# Side-chain changes in a minibinder against a HicB family antitoxin

The target is a type II toxin-antitoxin system HicB family antitoxin from Succinivibrionaceae.

Target sequence: MDINDYLKYSASIRKGDRFFIISIDGNGWEGALSQGRDMEEARMMAKEAIYDYIEGLVEFKKRVPVPTVIDDGSRFIIDVGYDTALKIMLRNTMIDMMVRPAELARRLKVSNQRLNSILSFRKTTGLNALADCFNALGKPLSITLWDQRQINSNLSEITKKEYF

Starting minibinder sequence: MKTKKQKLIEKLIEKMKKEVKKEVGKNKELVKEINEILDKLKGDPPNAVKYQRLIIDALVSHGATKSQAFSLKKKYFFIIFTV

The predicted pose of the binder on its target:
């Protein structure tokens, strides 16, 4: 899994009867819809639609699919940030390994409530807490800086953000 | 004869109708419109996303609040992920 696969989303905007409809691009993202009375409201609601859909997938133990990002000027681009992308990767890893949140909490020796907070897409989670989760799964993170002209799909690229 | 999957979808549709009445039951025309869409979905489950768009259109056209739309959208995901 590559963190760059889950950072950015593209959305198309269509004018409906009395409002704008925003749709997230990608196979498996067809149910991620939002709407707004004008373009500005629709843009703000697009990020909420992504989070709502991810939470739905996770609740049903479905992998979050890699979105199709169309970045040619024809689409609205949404960036969800590195902590959200890592949480998606973590949830997909847990699904792949058939590890439930309660088992991960036990491995980490934290409460179920604390783990639910760490995994929440509605909260910011620090890199060290997420790294501990991956370590407990036997899938430690490795951070490599890459040349912008060459992208390695097999490795996550993580910008160091924890100076402050 | 109904498959196990079709029985589950019908159960989820009935739960969705209950949530519609709970959230927007004071607007009888809106309830009627959404229930008609859900009845069409019952006969055509693979097009569930099409019917999701129609329900969202109905909610906005009748002035449903963001909270009401969110609750109904979340309940509808159960159908999307089952079909």
């Amino acid at each position: 899994m590559d963190i760059n696969d889950y950072l950015k989303y593209s959305a198309s905007i269509r004018k409906g009867d009395r409002f704008f409809i925003i749709s997230i691009d990608g196979n498996g993202w067809e149910g991620a819809l939002s709407q707004g009375r004008d373009m500005e409201e629709a843009r703000m609601m697009a990020k909420e639609a992504i989070y709502d859909y991810i939470e739905g997938l996770v609740e049903f133990k479905k992998r979050v699919p890699v979105p199709t990002v169309i970045d040619d000027g024809s689409r609205f681009i949404i960036d969800v940030g590195y902590d959200t992308a890592l949480k998606i990767m973590l949830r997909n890893t847990m699904i792949d390994m058939m590890v439930r949140p309660a088992e991960l909490a036990r491995r980490l020796k934290v409460s179920n409530q604390r783990l639910n907070s760490i995994l929440s897409f509605r909260k910011t989670t620090g890199l060290n807490a997420l790294a501990d989760c991956f370590n407990a799964l036997g899938k430690p993170l490795s951070i490599t800086l890459w040349d912008q002209r060459q992208i390695n799909s097999n490795l996550s690229e993580i910008t160091k953000k924890e100076y402050f | 004869m109904k498959t196990k999957k079709q029985k589950l979808i019908e159960k989820l549709i009935e739960k969705m109708k209950k949530e519609v009445k709970k959230e927007v039951g004071k607007n009888k025309e809106l309830v009627k419109e959404i229930n008609e869409i859900l009845d069409k979905l019952k006969g055509d489950p693979p097009n569930a996303v099409k019917y999701q768009r129609l329900i969202i259109d109905a909610l906005v056209s009748h002035g449903a609040t963001k909270s009401q739309a969110f609750s109904l959208k979340k309940k509808y995901f159960f159908i999307i992920f089952t079909v």

All structures and binding outcomes described here are computed predictions, and none comes from an experiment.

## Helices 3 and 4 of the binder

The first variant is R53E+F81M. In the starting design, R53 on binder helix 3 lies near the similarly charged target R14, while F81 on helix 4 rests against target Y53, G56, L57 and F60. Predicted binding is reduced. The variant cannot be placed reliably on the target, so neither change can be singled out, and the starting sequence remains the working design.

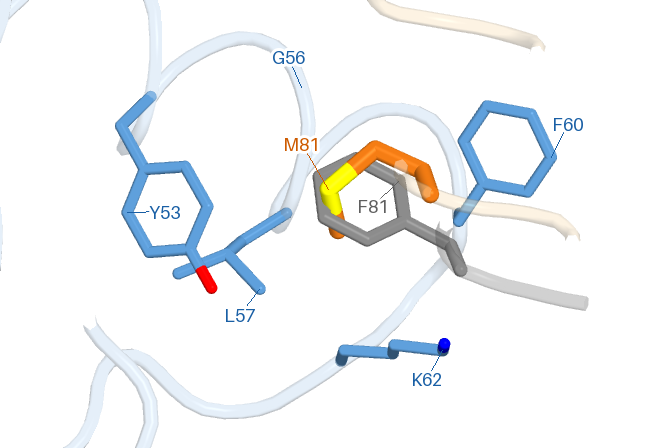
Binder change F81M, with the old side chain in gray, the new one in orange and target Y53, G56, L57, F60 and K62 in blue. Dashes in these pictures mark polar contacts in a single prediction; the text follows the consensus of the predictions, so the two can differ.

V49H+D57W alters helix 3, where V49 contacts target E30 and D57 only grazes target F19 and I21. The pair is disfavored by the calculation and is set aside. The larger side chains may be hard to accommodate, but no dependable model of the complex is available to support that idea.

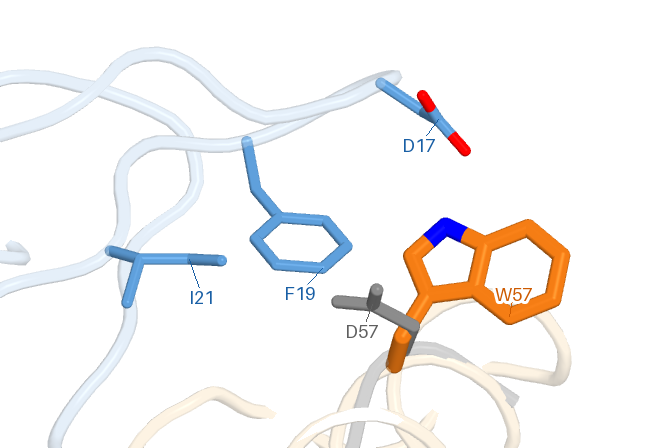
D57W, with the variant laid onto the earlier design's pose, beside target D17, F19 and I21.

On helix 4, F70Y+F78M changes the rings that lie against target D52 and F60, respectively. This variant is a poorer predicted binder than the working design. Its position on the target is again uncertain, which leaves the loss without a structural explanation.

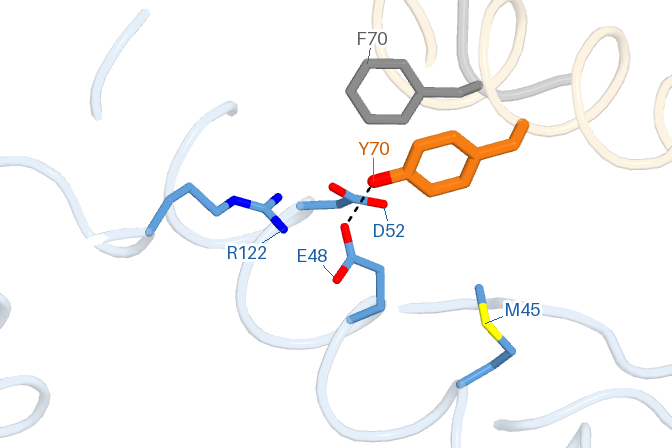
F70Y with target M45, E48, D52 and R122.

## Around the target's E48, D52 and Q35

K66N+F70R replaces a helix 4 lysine that touches target M45 and the phenylalanine next to target D52. Predicted binding is greatly improved, and this variant becomes the working design. Binder N66 keeps the contact with M45 and adds a hydrogen bond to target E41, while R70 forms salt bridges with target E48 and D52. A positive side chain probably suits these carboxylates better than a nonpolar ring does, even with target R122 nearby, although this variant cannot apportion the gain between its changes.

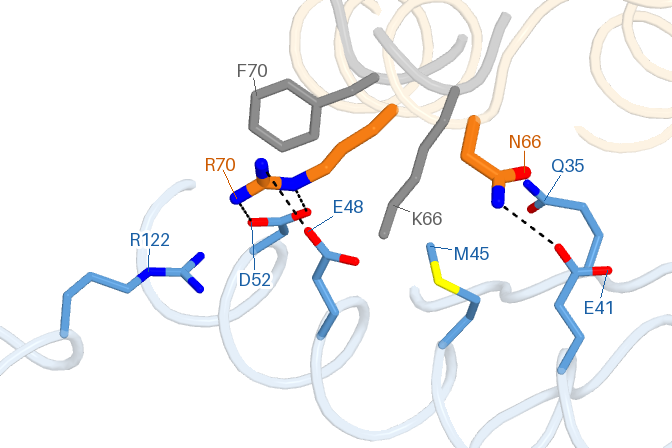
K66N+F70R among target Q35, E41, M45, E48, D52 and R122.

R70M exchanges the arginine paired with target E48 and D52 for a long, neutral side chain. Computed binding goes down sharply. Methionine still touches E48 but cannot form salt bridges, and a new bridge from binder K74 to D52 does not make up the difference. The arginine is kept, and its charged end appears to matter more than its length.

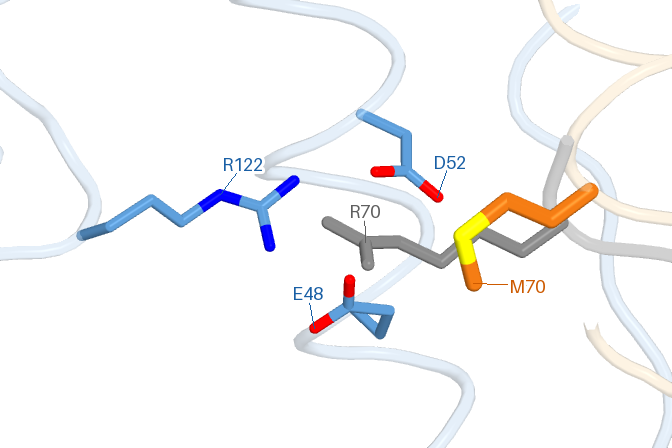
R70M beside target E48, D52 and R122.

One helical turn along, K74R changes a lysine that leans against target D52. The variant comes out behind in the prediction, so K74 stays. R74 makes salt bridges with target D52 and E55, but it also sits near the positive target R122. Repulsion there may offset the new pairing, though binder R70 tolerates the same neighbor and the contacts do not settle the matter.

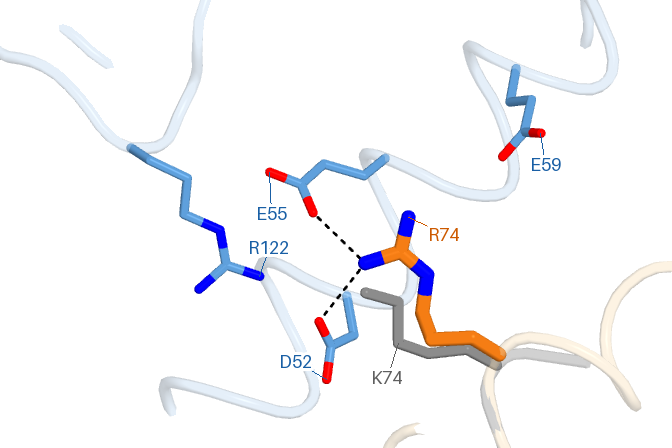
K74R with target D52, E55, E59 and R122.

R53L+K73A involves both helices. Binder R53 touches target L33 close to R14, and binder K73 donates hydrogen bonds to the target's L33 backbone and to Q35. Predicted binding is much reduced, and neither change is kept. No trustworthy bound arrangement emerges. Removing the lysine's hydrogen bonds is a plausible cause, but its effect cannot be separated from that of the leucine.

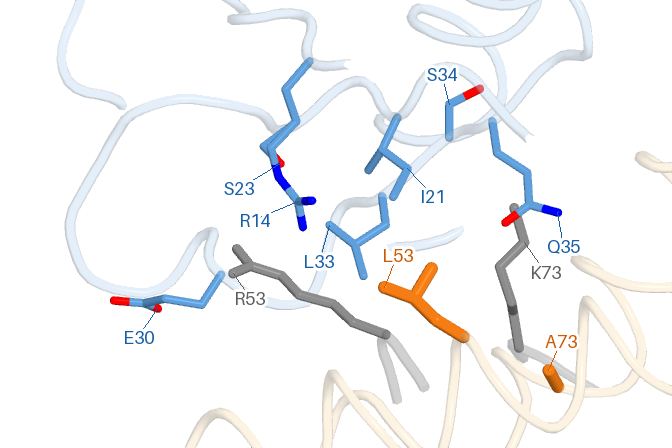
R53L+K73A near target R14, I21, L33 and Q35.

A69I enlarges a helix 4 alanine that scarcely reaches target Q35. The calculation favors the change, which joins K66N+F70R in the working design. Isoleucine now lies against Q35, suggesting that its branched side chain fills space that the methyl group leaves open. Even a polar residue such as glutamine offers a carbon stem for this kind of contact.

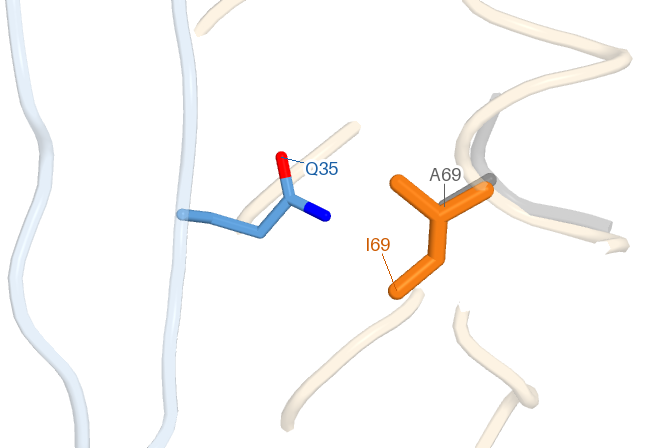
A69I next to target Q35.

R70H puts an imidazole ring in place of the arginine that bridges target E48 and D52. Computed binding goes down, and the working design retains R70. Histidine touches D52 and forms a hydrogen bond with it, but no longer contacts E48. Being shorter and mostly uncharged at neutral pH, it probably replaces only part of what arginine provides.

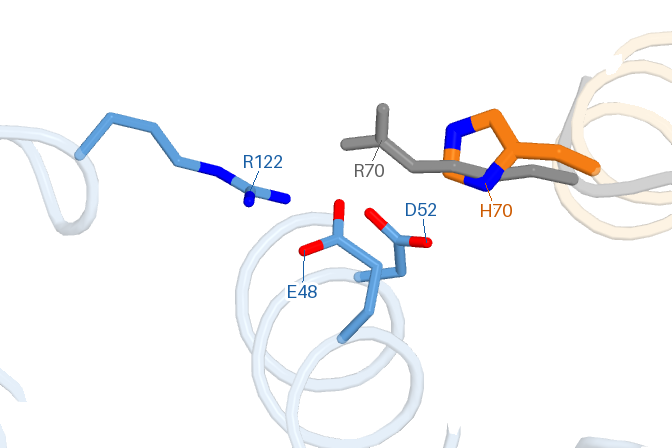
R70H beside target E48, D52 and R122.

## The target helix from Y53 to F60

F81Y adds a hydroxyl to the binder ring seated among target Y53, G56, L57, F60 and K62. Predicted binding is essentially unchanged, and F81 is retained. Tyrosine preserves most of the packing and forms hydrogen bonds to the backbone of target Y53 and L57, along with a backbone hydrogen bond to K62. These may do little more than repay the cost of taking a polar group out of water.

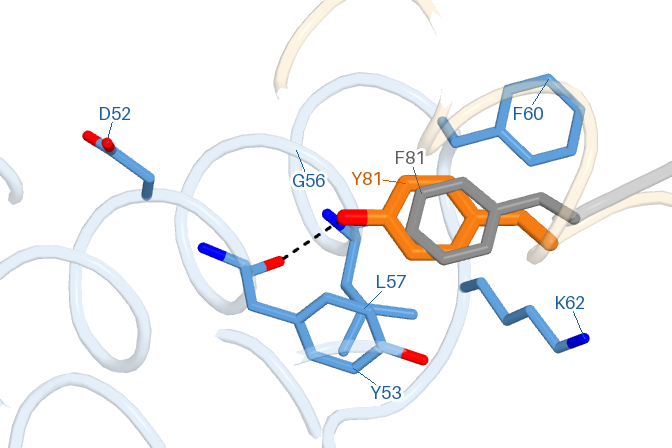
F81Y among target D52, Y53, G56, L57, F60 and K62.

F81L substitutes a smaller aliphatic side chain for the same ring, on the target surface from Y53 to K62. The result is a far poorer predicted binder and is not carried forward. Leucine reaches target Y53, L57 and F60 but loses G56 and K62. Since tyrosine is tolerated, this site seems to call for a broad aromatic face as well as hydrophobicity.

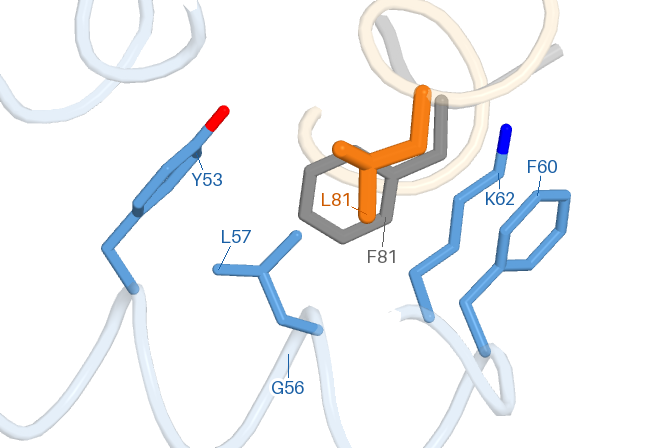
F81L with target Y53, G56, L57, F60 and K62.

## The target's strands and acidic patch

R53E now appears alone, reversing the charge of the helix 3 residue that touches target L33 and lies near target R14. Computed binding goes up, and E53 enters the working design. The glutamate forms a salt bridge with R14 and contacts target I21, so the likely gain is the conversion of repulsion into attraction. This casts suspicion on the methionine in R53E+F81M, although that pair is assessed in a different background.

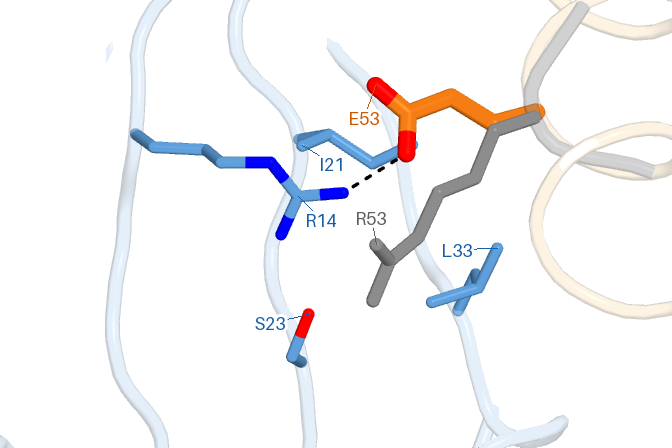
R53E beside target R14, I21, S23 and L33.

R70H+K73T shortens both the binder arginine paired with target E48 and D52 and the lysine bonded to target Q35 and the L33 backbone. The calculation strongly disfavors the combination. The binder shifts on the target, leaving H70 against target M45 and E48 without salt bridges, and T73 in only marginal contact with Q35. The drop is larger than for R70H alone in the preceding working design, which suggests that K73 makes its own contribution.

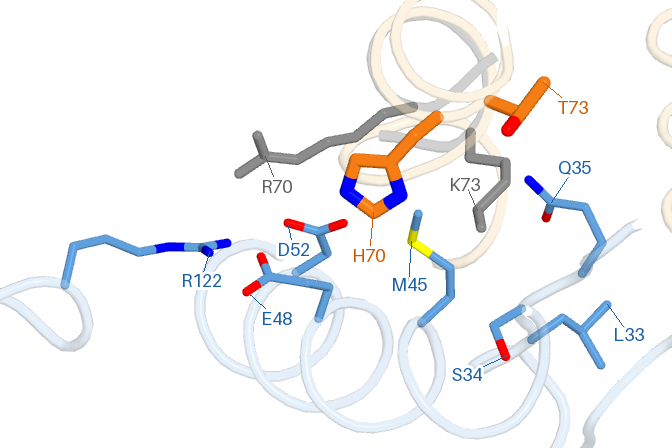
R70H+K73T with target L33, Q35, M45, E48, D52 and R122.

R70V places a short, branched side chain where arginine reaches target E48 and D52. Predicted binding is reduced, so R70 again stays. Valine only brushes D52, and binder K74 gains a salt bridge with target E55. Loss of the charge at position 70 fits the results for valine, histidine and methionine alike, though the contacts do not explain why methionine costs the most.

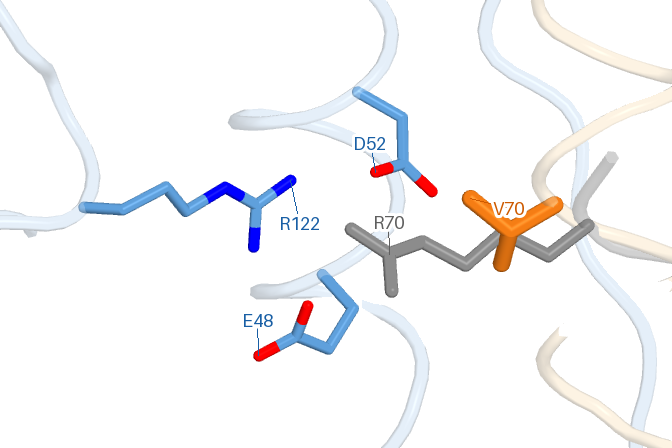
R70V near target E48, D52 and R122.

## Beside the target's F19, F60 and G31

D57I removes a helix 3 carboxylate that rests on target F19 near the negative target D17. The variant comes out about level in the prediction, and D57 is left in place. Isoleucine keeps the F19 contact without the charge conflict, but binder E53 loses touch with target I21, as does binder I56 with F19. Small gains and losses may cancel.

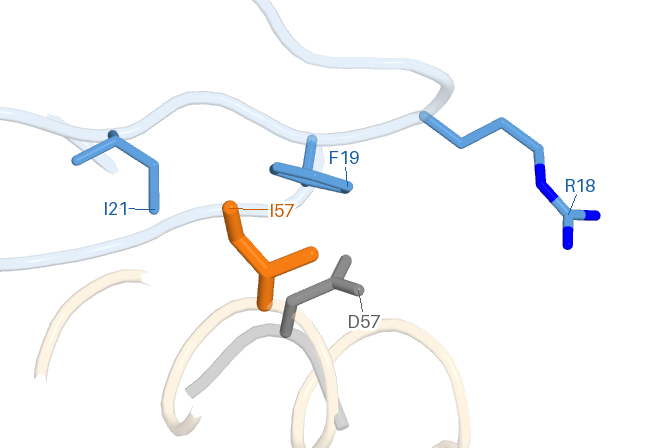
D57I with target R18, F19 and I21.

F78A strips away a helix 4 ring that lies against target E59 and F60. Computed binding holds roughly steady, and the working design keeps F78. Alanine makes only faint contact with F60, so the ring's packing appears to add little. Lying at the interface does not by itself make a large side chain important.

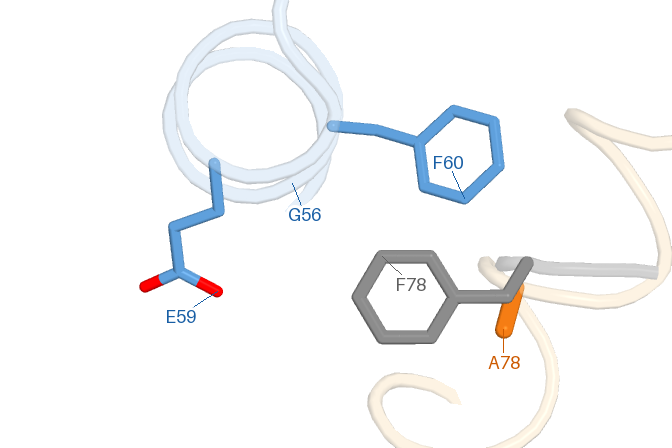
F78A beside target G56, E59 and F60.

I80R introduces a charge near the end of helix 4, where isoleucine lightly contacts target G31 and Y53. The variant falls far behind in the prediction and is dropped. R80 forms a salt bridge with target E30, but binder Q52 loses its hydrogen bond to the target's G31 backbone, and binder F78 parts from target E59. The long, charged side chain may disturb neighboring interactions that are worth more than its new bridge.

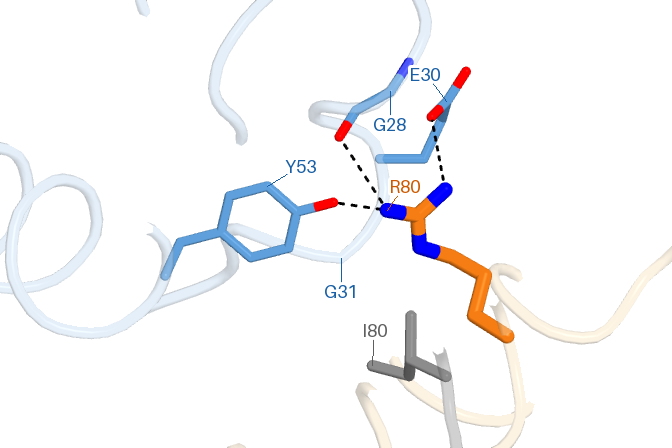
I80R among target G28, E30, G31 and Y53.

## The interface as a whole

The best design in the series carries R53E+K66N+A69I+F70R and is a far better predicted binder than the start, with a confidently modelled interface.

Final minibinder sequence: MKTKKQKLIEKLIEKMKKEVKKEVGKNKELVKEINEILDKLKGDPPNAVKYQELIIDALVSHGATNSQIRSLKKKYFFIIFTV

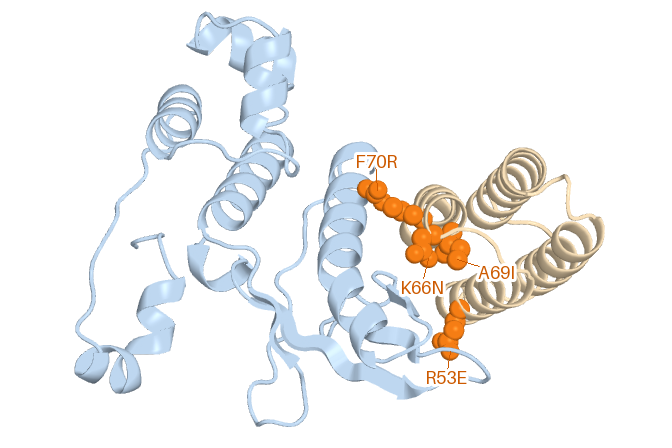
The whole final complex, with the target in pale blue, the binder in pale orange and the side chains changed by R53E+K66N+A69I+F70R as orange spheres.

The predictions favor a binder that matches the target's local charges. On helix 4, arginine at position 70 pairs with target E48 and D52, and on helix 3, glutamate at 53 pairs with target R14. They also favor an aromatic ring at binder position 81, either phenylalanine or tyrosine, against target Y53, G56, L57 and F60.

Around these positions, isoleucine is preferred to alanine at 69, and asparagine at 66 is supported only in combination with F70R. Neither is among the main contacts of the final model. Binder Q52 and K73 form hydrogen bonds to the target backbone at G31 and L33 and seem worth preserving, though neither is changed in isolation. Positions 57 and 78 look more permissive, accepting isoleucine and alanine, respectively, with little computed effect.

The calculations argue against shorter or neutral replacements at binder position 70, leucine at 81, and arginine at 74 or 80. Both of those arginines form salt bridges while lowering predicted binding, so a new charge pair on this target is best judged together with the charges beside it and the contacts it displaces.